Shaping a nanobody against a DZANK-type domain-containing protein

The target is a DZANK-type domain-containing protein from Bacillales, possibly just one domain of it: MIDSIEQRVPELQELKQQLNLAKEQRINLVIKLGEITLGQLRIDEVDISLLKNISDEIIHKDVIIYQTQNAITKFAAQLHHCPNCQQQVEESAKFCGNCGTLNPYFIDPNAQQVICNTCEQLIEAQHMYCPCCGVIQEGN

The starting binder is a 113-residue nanobody (VHH): EVQLVESGGGVVQPGGSLRLSCVASRISVFLDDMAWYRQTPGNQRDWLATIDTGGDTAYADSVKGRFTVSRDNAKNTVYLQMNSLRPEDTALYYCRDTDGDYWGQGTLVTVSS

Predicted structure:
Amino acid sequence: MIDSIEQRVPELQELKQQLNLAKEQRINLVIKLGEITLGQLRIDEVDISLLKNISDEIIHKDVIIYQTQNAITKFAAQLHHCPNCQQQVEESAKFCGNCGTLNPYFIDPNAQQVICNTCEQLIEAQHMYCPCCGVIQEGN
Amino acid sequence: EVQLVESGGGVVQPGGSLRLSCVASRISVFLDDMAWYRQTPGNQRDWLATIDTGGDTAYADSVKGRFTVSRDNAKNTVYLQMNSLRPEDTALYYCRDTDGDYWGQGTLVTVSS
Repeated sequence: MIDSIEQRVPELQELKQQLNLAKEQRINLVIKLGEITLGQLRIDEVDISLLKNISDEIIHKDVIIYQTQNAITKFAAQLHHCPNCQQQVEESAKFCGNCGTLNPYFIDPNAQQVICNTCEQLIEAQHMYCPCCGVIQEGN
Repeated sequence: EVQLVESGGGVVQPGGSLRLSCVASRISVFLDDMAWYRQTPGNQRDWLATIDTGGDTAYADSVKGRFTVSRDNAKNTVYLQMNSLRPEDTALYYCRDTDGDYWGQGTLVTVSS
């Protein structure tokens, strides 16, 4: 039996590298926001539109981070094996395609979802916060 | 470097309450799952509570119903509200960024009469 997990490790590692880079770029943008905000506060002149522009750049990084994290999760879930027959089972399959045993890794594709008003990502309706951009969810 | 700083520990009588704070720097507290642990001398750190990026929470059986983890993104702070404290809750309490594996320095809680 060829173990496809070993053949996919470089793809997972590339996703993790992309995630770390996006997080690092985000930190730099937050520092930029902080420096600009500090300067504005010292002259008592806050330009909200400038701060919102930087926030939008940060939201773009939030989206990249969120989508990359989701890709990593889906990739790792594809590595699960059926507890009965040991064949690989996809997270989207409710039953093992080889033996019919219930897939313990199944993620329900019918979970209720909503679009976040701030970052426009599709998120689960039950979350208190958007897991992408961190805003409080209102109007569930 | 990511920094997590716990505060709010102290001496309290049994049945009392405390709220611990964990202030983060160089990371937004909503980016990663955040957790609270505690440790007594000579033992491993015990997991207590986690708040995930979406705000969902989970608790160890020993603290369920007494402790509440929460987050205030505007203050970049994670909280642990501890109610109905018992002498066995005496420990050093740590905040953890679970995905980045960063820890704070800890804040001491002593429950004694």

The site combines target helices (R26, I27, D62, Y66), strand residues I123 and E124, and loops that include P83, N84, T101, L102, P104 and the stretch from H127 to G134. The binder starts out meeting the target with its CDR1 and CDR2 loops and with framework residues R71 and N73. Numbering runs sequentially along each chain rather than following an antibody scheme.

However believable they look, all the structures and binding effects here are computed, not measured. Each variant is made from the best design so far and compared with it.

Q: In the binder's CDR2, T53 rests against target P131 and D56 grazes target H127. Could you say whether, after T53I and D56I, the binder is predicted to attach better?

A: No, it is predicted to attach far less well, and the starting design stays. The model cannot place this variant reliably. Two polar side chains become larger and hydrophobic, which may crowd the loop or remove useful polar groups, but their effects cannot be separated.

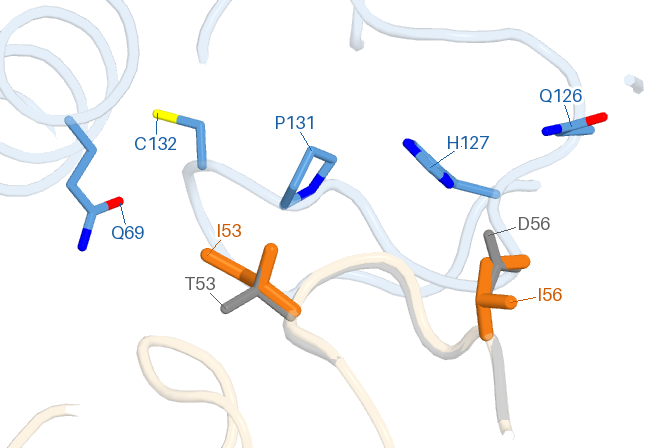
T53I and D56I near target H127 and P131, with old side chains gray, new ones orange and target residues blue. In every panel, a dashed line is a polar contact in that particular model; the text follows the consensus of the predictions, so the two can differ.

Q: In CDR1, binder S28 hydrogen-bonds to target R26, and binder L31 lies against the same arginine. Is predicted binding preserved in the S28K, L31P variant?

A: No, it is greatly reduced, and both mutations are dropped. No dependable arrangement of the complex emerges. Lysine would bring a positive charge toward the arginine, while proline restricts the backbone and removes its NH group. Either could unsettle CDR1.

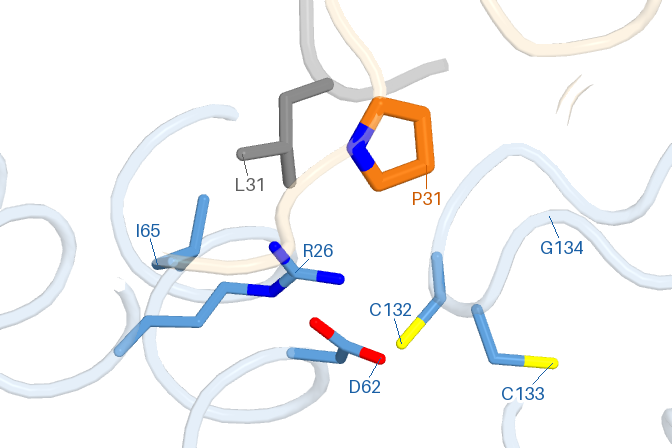
L31P beside target R26, D62 and I65.

Q: Binder G54, in CDR2, forms backbone-to-backbone hydrogen bonds with target M128 and Y129. True or false: G54S would favor binding in the model.

A: False; predicted binding is about the same, so glycine stays. Serine keeps the backbone bonds and leans on target H127. Binder D56 gains a hydrogen bond to H127 and binder T50 meets target G100, with no net benefit. The position evidently has room for a side chain.

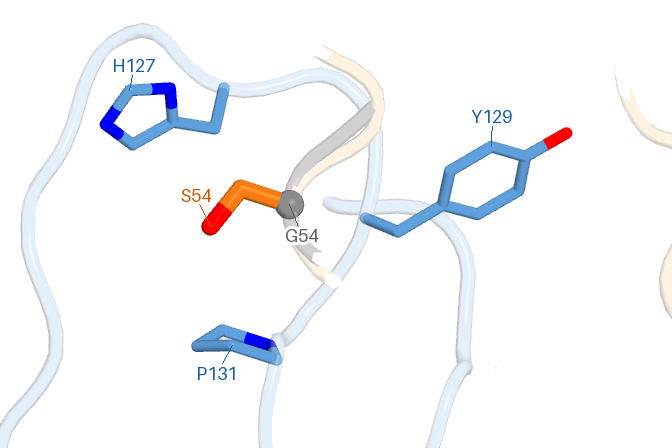
G54S with target H127, Y129 and P131.

Q: Binder T53 sits on target P131, and binder G54 pairs with the backbone of target M128 and Y129. Should I expect T53F with G54N to leave modelled binding intact, or change it?

A: Change it, much for the worse, and neither is kept. The variant finds no convincing position on the target. A phenyl ring may be too bulky beside P131, although the asparagine could also be responsible.

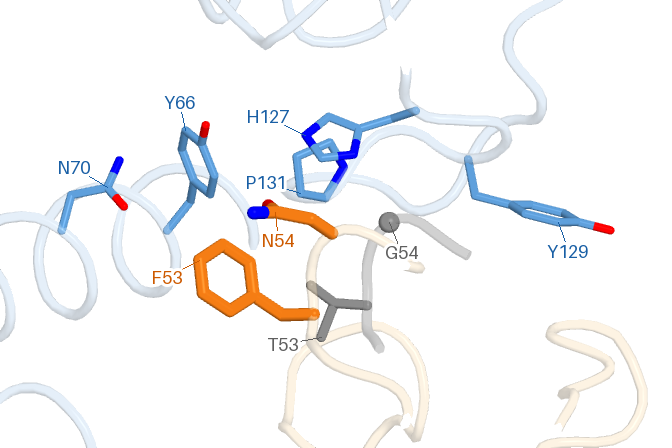
T53F and G54N among target Y66, H127, Y129 and P131.

Q: Binder F30, in CDR1, lies against target C133 and G134. Suppose F30Y were present. Would the binder be predicted to become a poorer one?

A: No, a better one, and F30Y is carried forward. The ring keeps both contacts and also presses on target D62, while the residue now hydrogen-bonds to target R26 and D62. Tyrosine differs only by a hydroxyl, which can both donate and accept hydrogen bonds. That probably lets it engage the charged helical residues while the ring stays on the loop.

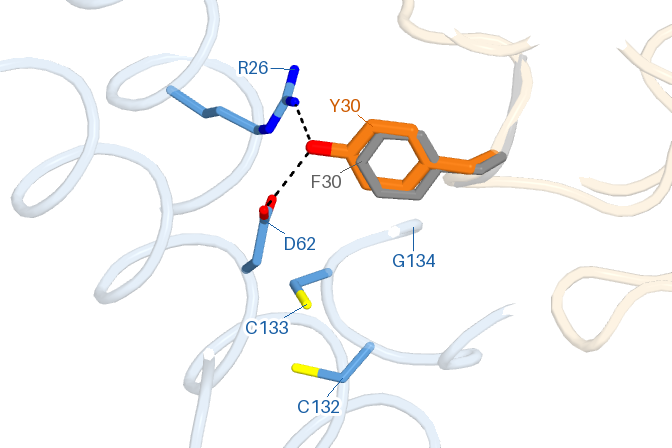
F30Y with target R26, D62, C133 and G134.

Q: Binder L31 lies against target R26. Does L31E strengthen predicted binding?

A: No, predicted binding gets much weaker, and leucine stays. The model offers no trustworthy complex. Glutamate might seem a natural partner for arginine, but the acidic target D62 is also nearby. Leucine can cover the arginine's hydrocarbon stem without adding charge, which may suit this mixed patch better.

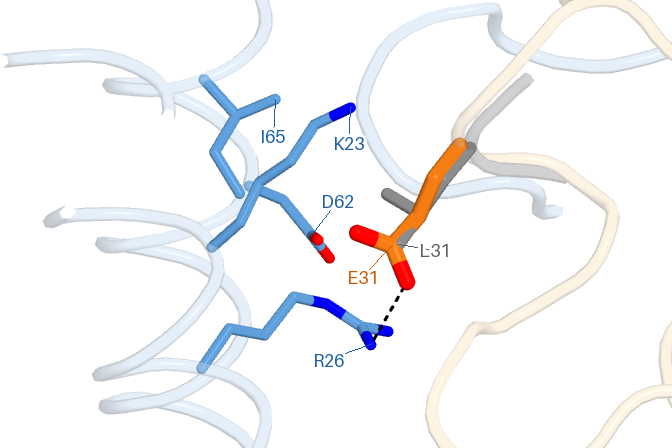
L31E near target K23, R26, D62 and I65.

Q: Binder G55, in CDR2, only brushes target Y129. Could you tell me whether G55N is expected to make the binder attach better?

A: No, it is expected to attach far less well, so G55 remains. The binder's placement becomes uncertain, and so faint a contact does not explain the loss. The loop may need glycine's flexibility or small size here, next to the backbone pairing at position 54.

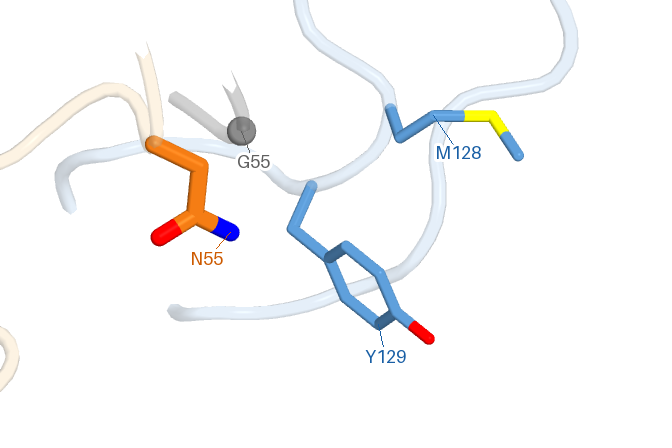
G55N beside target M128 and Y129.

Q: In the best design so far, CDR2 residues D52 and D56 both form salt bridges with target K94. D52 also touches target F95, and D56 rests on the lysine. Is predicted binding preserved in the D52L, D56F variant?

A: No, it falls sharply, and both aspartates stay. No reliable binding arrangement is found. Neither leucine nor phenylalanine can pair with the lysine's charge, a plausible cause, though the share of each mutation is unknown.

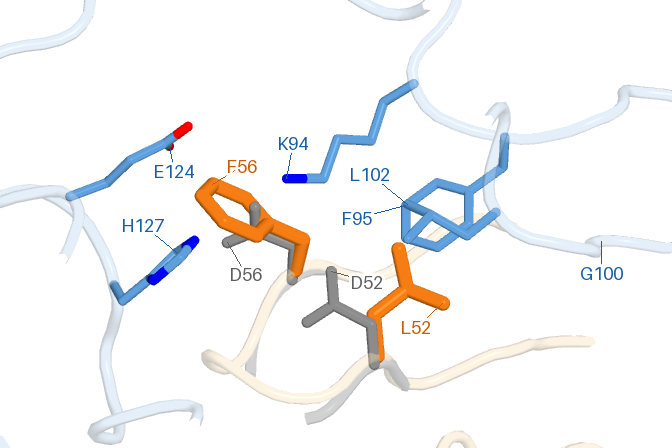
D52L and D56F with target K94, F95, L102 and H127.

Q: Binder G54 still meets target M128 and Y129 through backbone hydrogen bonds. True or false: relative to the best design so far, G54Y would favor modelled binding.

A: True, and G54Y joins F30Y. The backbone bonds survive, and the tyrosine lies against target E124, H127 and P131 and hydrogen-bonds to the backbone of E124. Binder D56 also gains a hydrogen bond to H127. Serine reached H127 too without helping, so the gain probably comes from the ring's broader coverage and the longer reach of its hydroxyl.

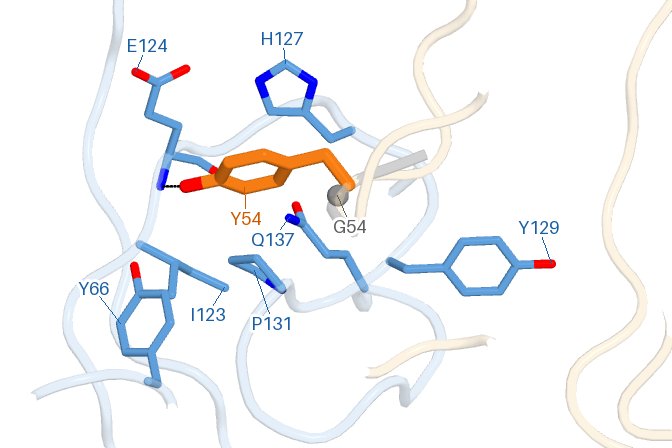
G54Y among target I123, E124, H127, Y129 and P131.

Q: Binder Y54 now contacts target E124, H127 and P131 and keeps the backbone pairing, while binder T57, also in CDR2, skims target F95. Should I expect Y54N with T57N to leave predicted binding intact, or change it?

A: Change it, greatly for the worse, and the pair is discarded. The model settles on no credible complex. Asparagine lacks the ring and its reach, but glycine and serine were tolerated without either. Something particular to asparagine at 54, or the mutation at 57, may therefore be involved.

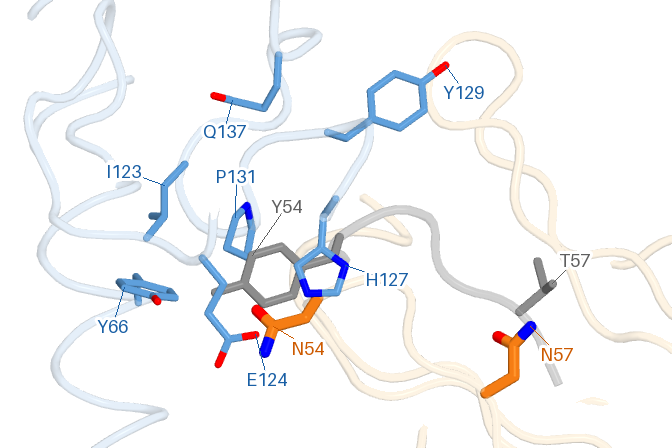
Y54N and T57N, shown with target E124, H127, Y129 and P131.

Q: Binder L31 still rests on target R26, now in a design carrying Y54. Suppose L31E were present here. Would the binder be a poorer one in the model?

A: Yes, a far poorer one, and L31 is again retained. This time the glutamate does form a salt bridge with R26, but it also sits close to the like charge of target D62, and the binder shifts. Repulsion and the lost leucine packing likely outweigh the salt bridge. A new charge has to suit all its neighbors.

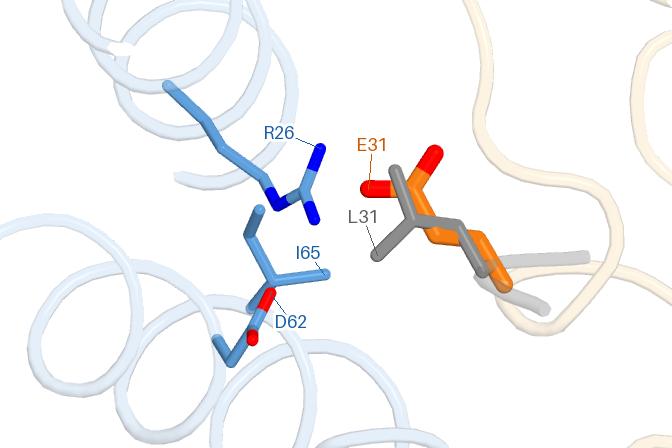
L31E with target R26, D62 and I65.

Q: The binder's own R26, in CDR1, lightly touches target I27 and I31. Binder Y54 lies on target E124, H127 and P131 and hydrogen-bonds to the target backbone. Does R26I with Y54F strengthen predicted binding?

A: No, predicted binding gets much weaker, and neither mutation is kept. The binder docks differently, with I26 on target Y129 and F54 on target K16, L19 and N20. Losing the hydroxyl that reached E124 may contribute, but so may losing the arginine.

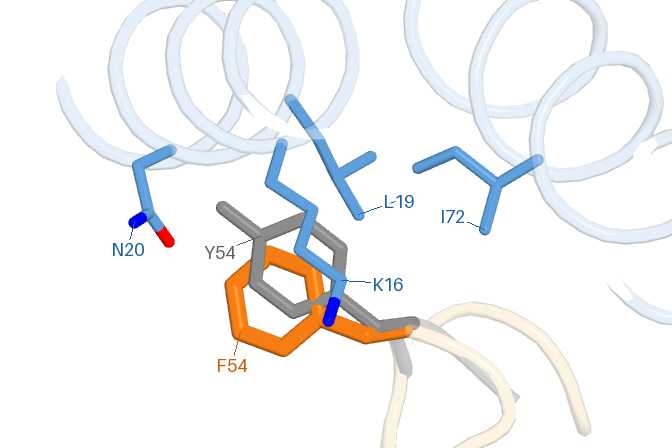
Y54F with target K16, L19, N20 and I72.

Q: Binder A58, in CDR2, rests on target F95. Could you say whether, after A58V, the binder is predicted to attach better?

A: No, about as before, so alanine stays. The valine makes no consistent contact with the target. Extra hydrophobic bulk seems to offer little when it has no surface to settle on, and the F95 contact appears dispensable.

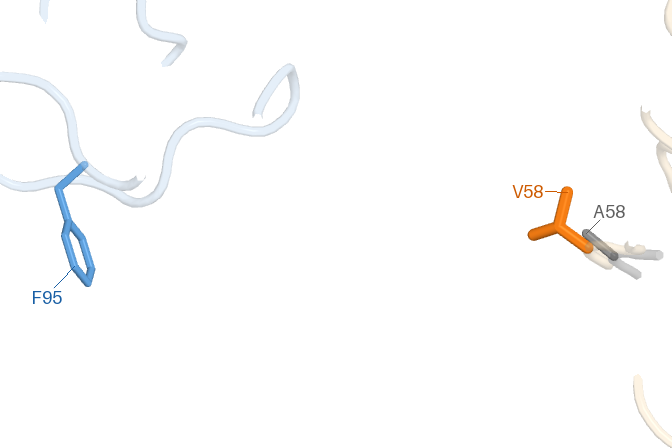
A58V and target F95.

Q: Binder D33, in CDR1, just reaches target L102, and binder A58 rests on target F95. Is predicted binding preserved in the D33T, A58V variant?

A: Preserved and improved, and both mutations are carried forward. T33 has no lasting target contact, but V58 now nestles against target L102 and P104, a nonpolar surface that suits valine. Since A58V alone made little difference, D33T appears to matter, perhaps because removing a charge near L102 lets this part of the binder settle closer. D33T is not tested alone, so whether it needs the valine is unknown.

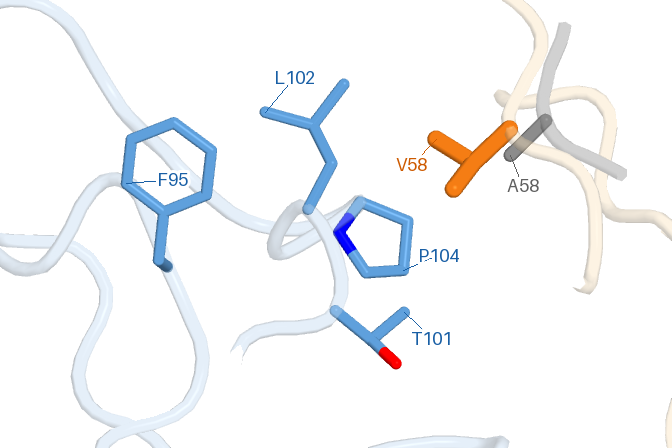
A58V with target F95, T101, L102 and P104.

Q: Binder T53 sits on target P131, and binder D56 both touches and hydrogen-bonds to target H127. True or false: T53A with D56Y would favor binding in the model.

A: False; it would strongly disfavor predicted binding, and both are dropped. The variant cannot be positioned with any certainty. Alanine offers less surface to the proline, and tyrosine puts a large ring where a short acid met the histidine. Either or both could account for the loss.

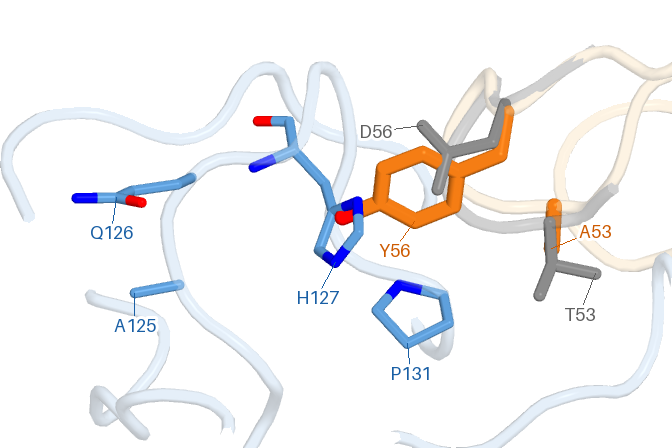
T53A and D56Y near target Q126, H127 and P131.

Q: Binder T53 lies against target P131. Should I expect T53S alone to leave modelled binding intact, or change it?

A: Change it, for the worse, so threonine stays. Serine still touches P131, and the list of contacts does not explain the drop. It keeps the hydroxyl but lacks threonine's methyl group, which probably improves the fit against the proline or steadies the loop.

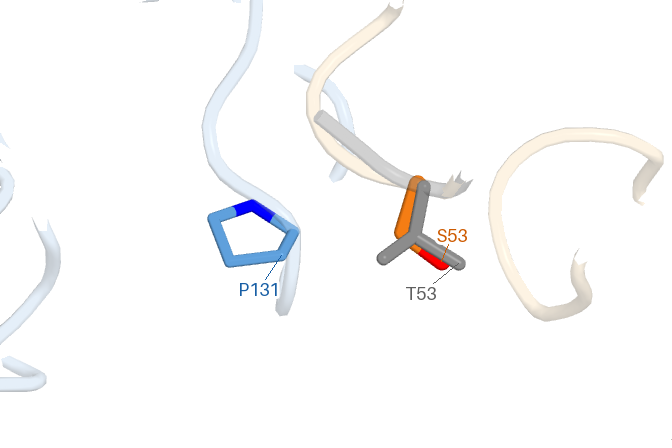
T53S against target P131.

The best design overall carries F30Y, D33T, G54Y and A58V. It is predicted to bind far better than the starting design, and its interface is modelled with confidence.

Its sequence is: EVQLVESGGGVVQPGGSLRLSCVASRISVYLDTMAWYRQTPGNQRDWLATIDTYGDTVYADSVKGRFTVSRDNAKNTVYLQMNSLRPEDTALYYCRDTDGDYWGQGTLVTVSS

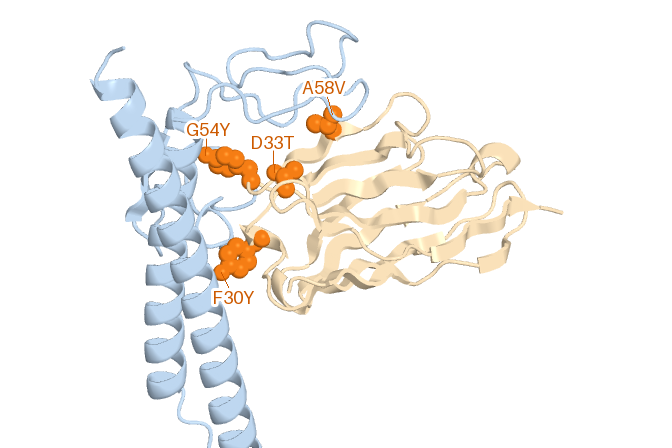
The whole final complex, with the target pale blue, the binder pale orange and the side chains that differ from the start as orange spheres.

The predictions favor a binder with two aromatic side chains that also hydrogen-bond. Y30 links target R26 and D62 to C133 and G134, while Y54 covers target E124, H127 and P131 and preserves the backbone pairing with M128 and Y129. They also favor threonine at 53 against target P131, glycine at 55, and valine at 58 on target L102 and P104 when accompanied by T33.

Around these, the model keeps binder S28 and L31 on target R26, binder R26 on target I27, T50 on target P104 and D56 on target H127. From the framework, W47 meets target P83, N84 and T101, R71 rests on target Y129, and N73 hydrogen-bonds to the backbone of target G134.

The predictions argue against glutamate at binder position 31, near target D62, and against serine at 53 or asparagine at 55. Hydrophobic replacements for D52 and D56, larger residues at 53 and asparagine at 54 also fare badly in the model, though only paired mutations support those warnings.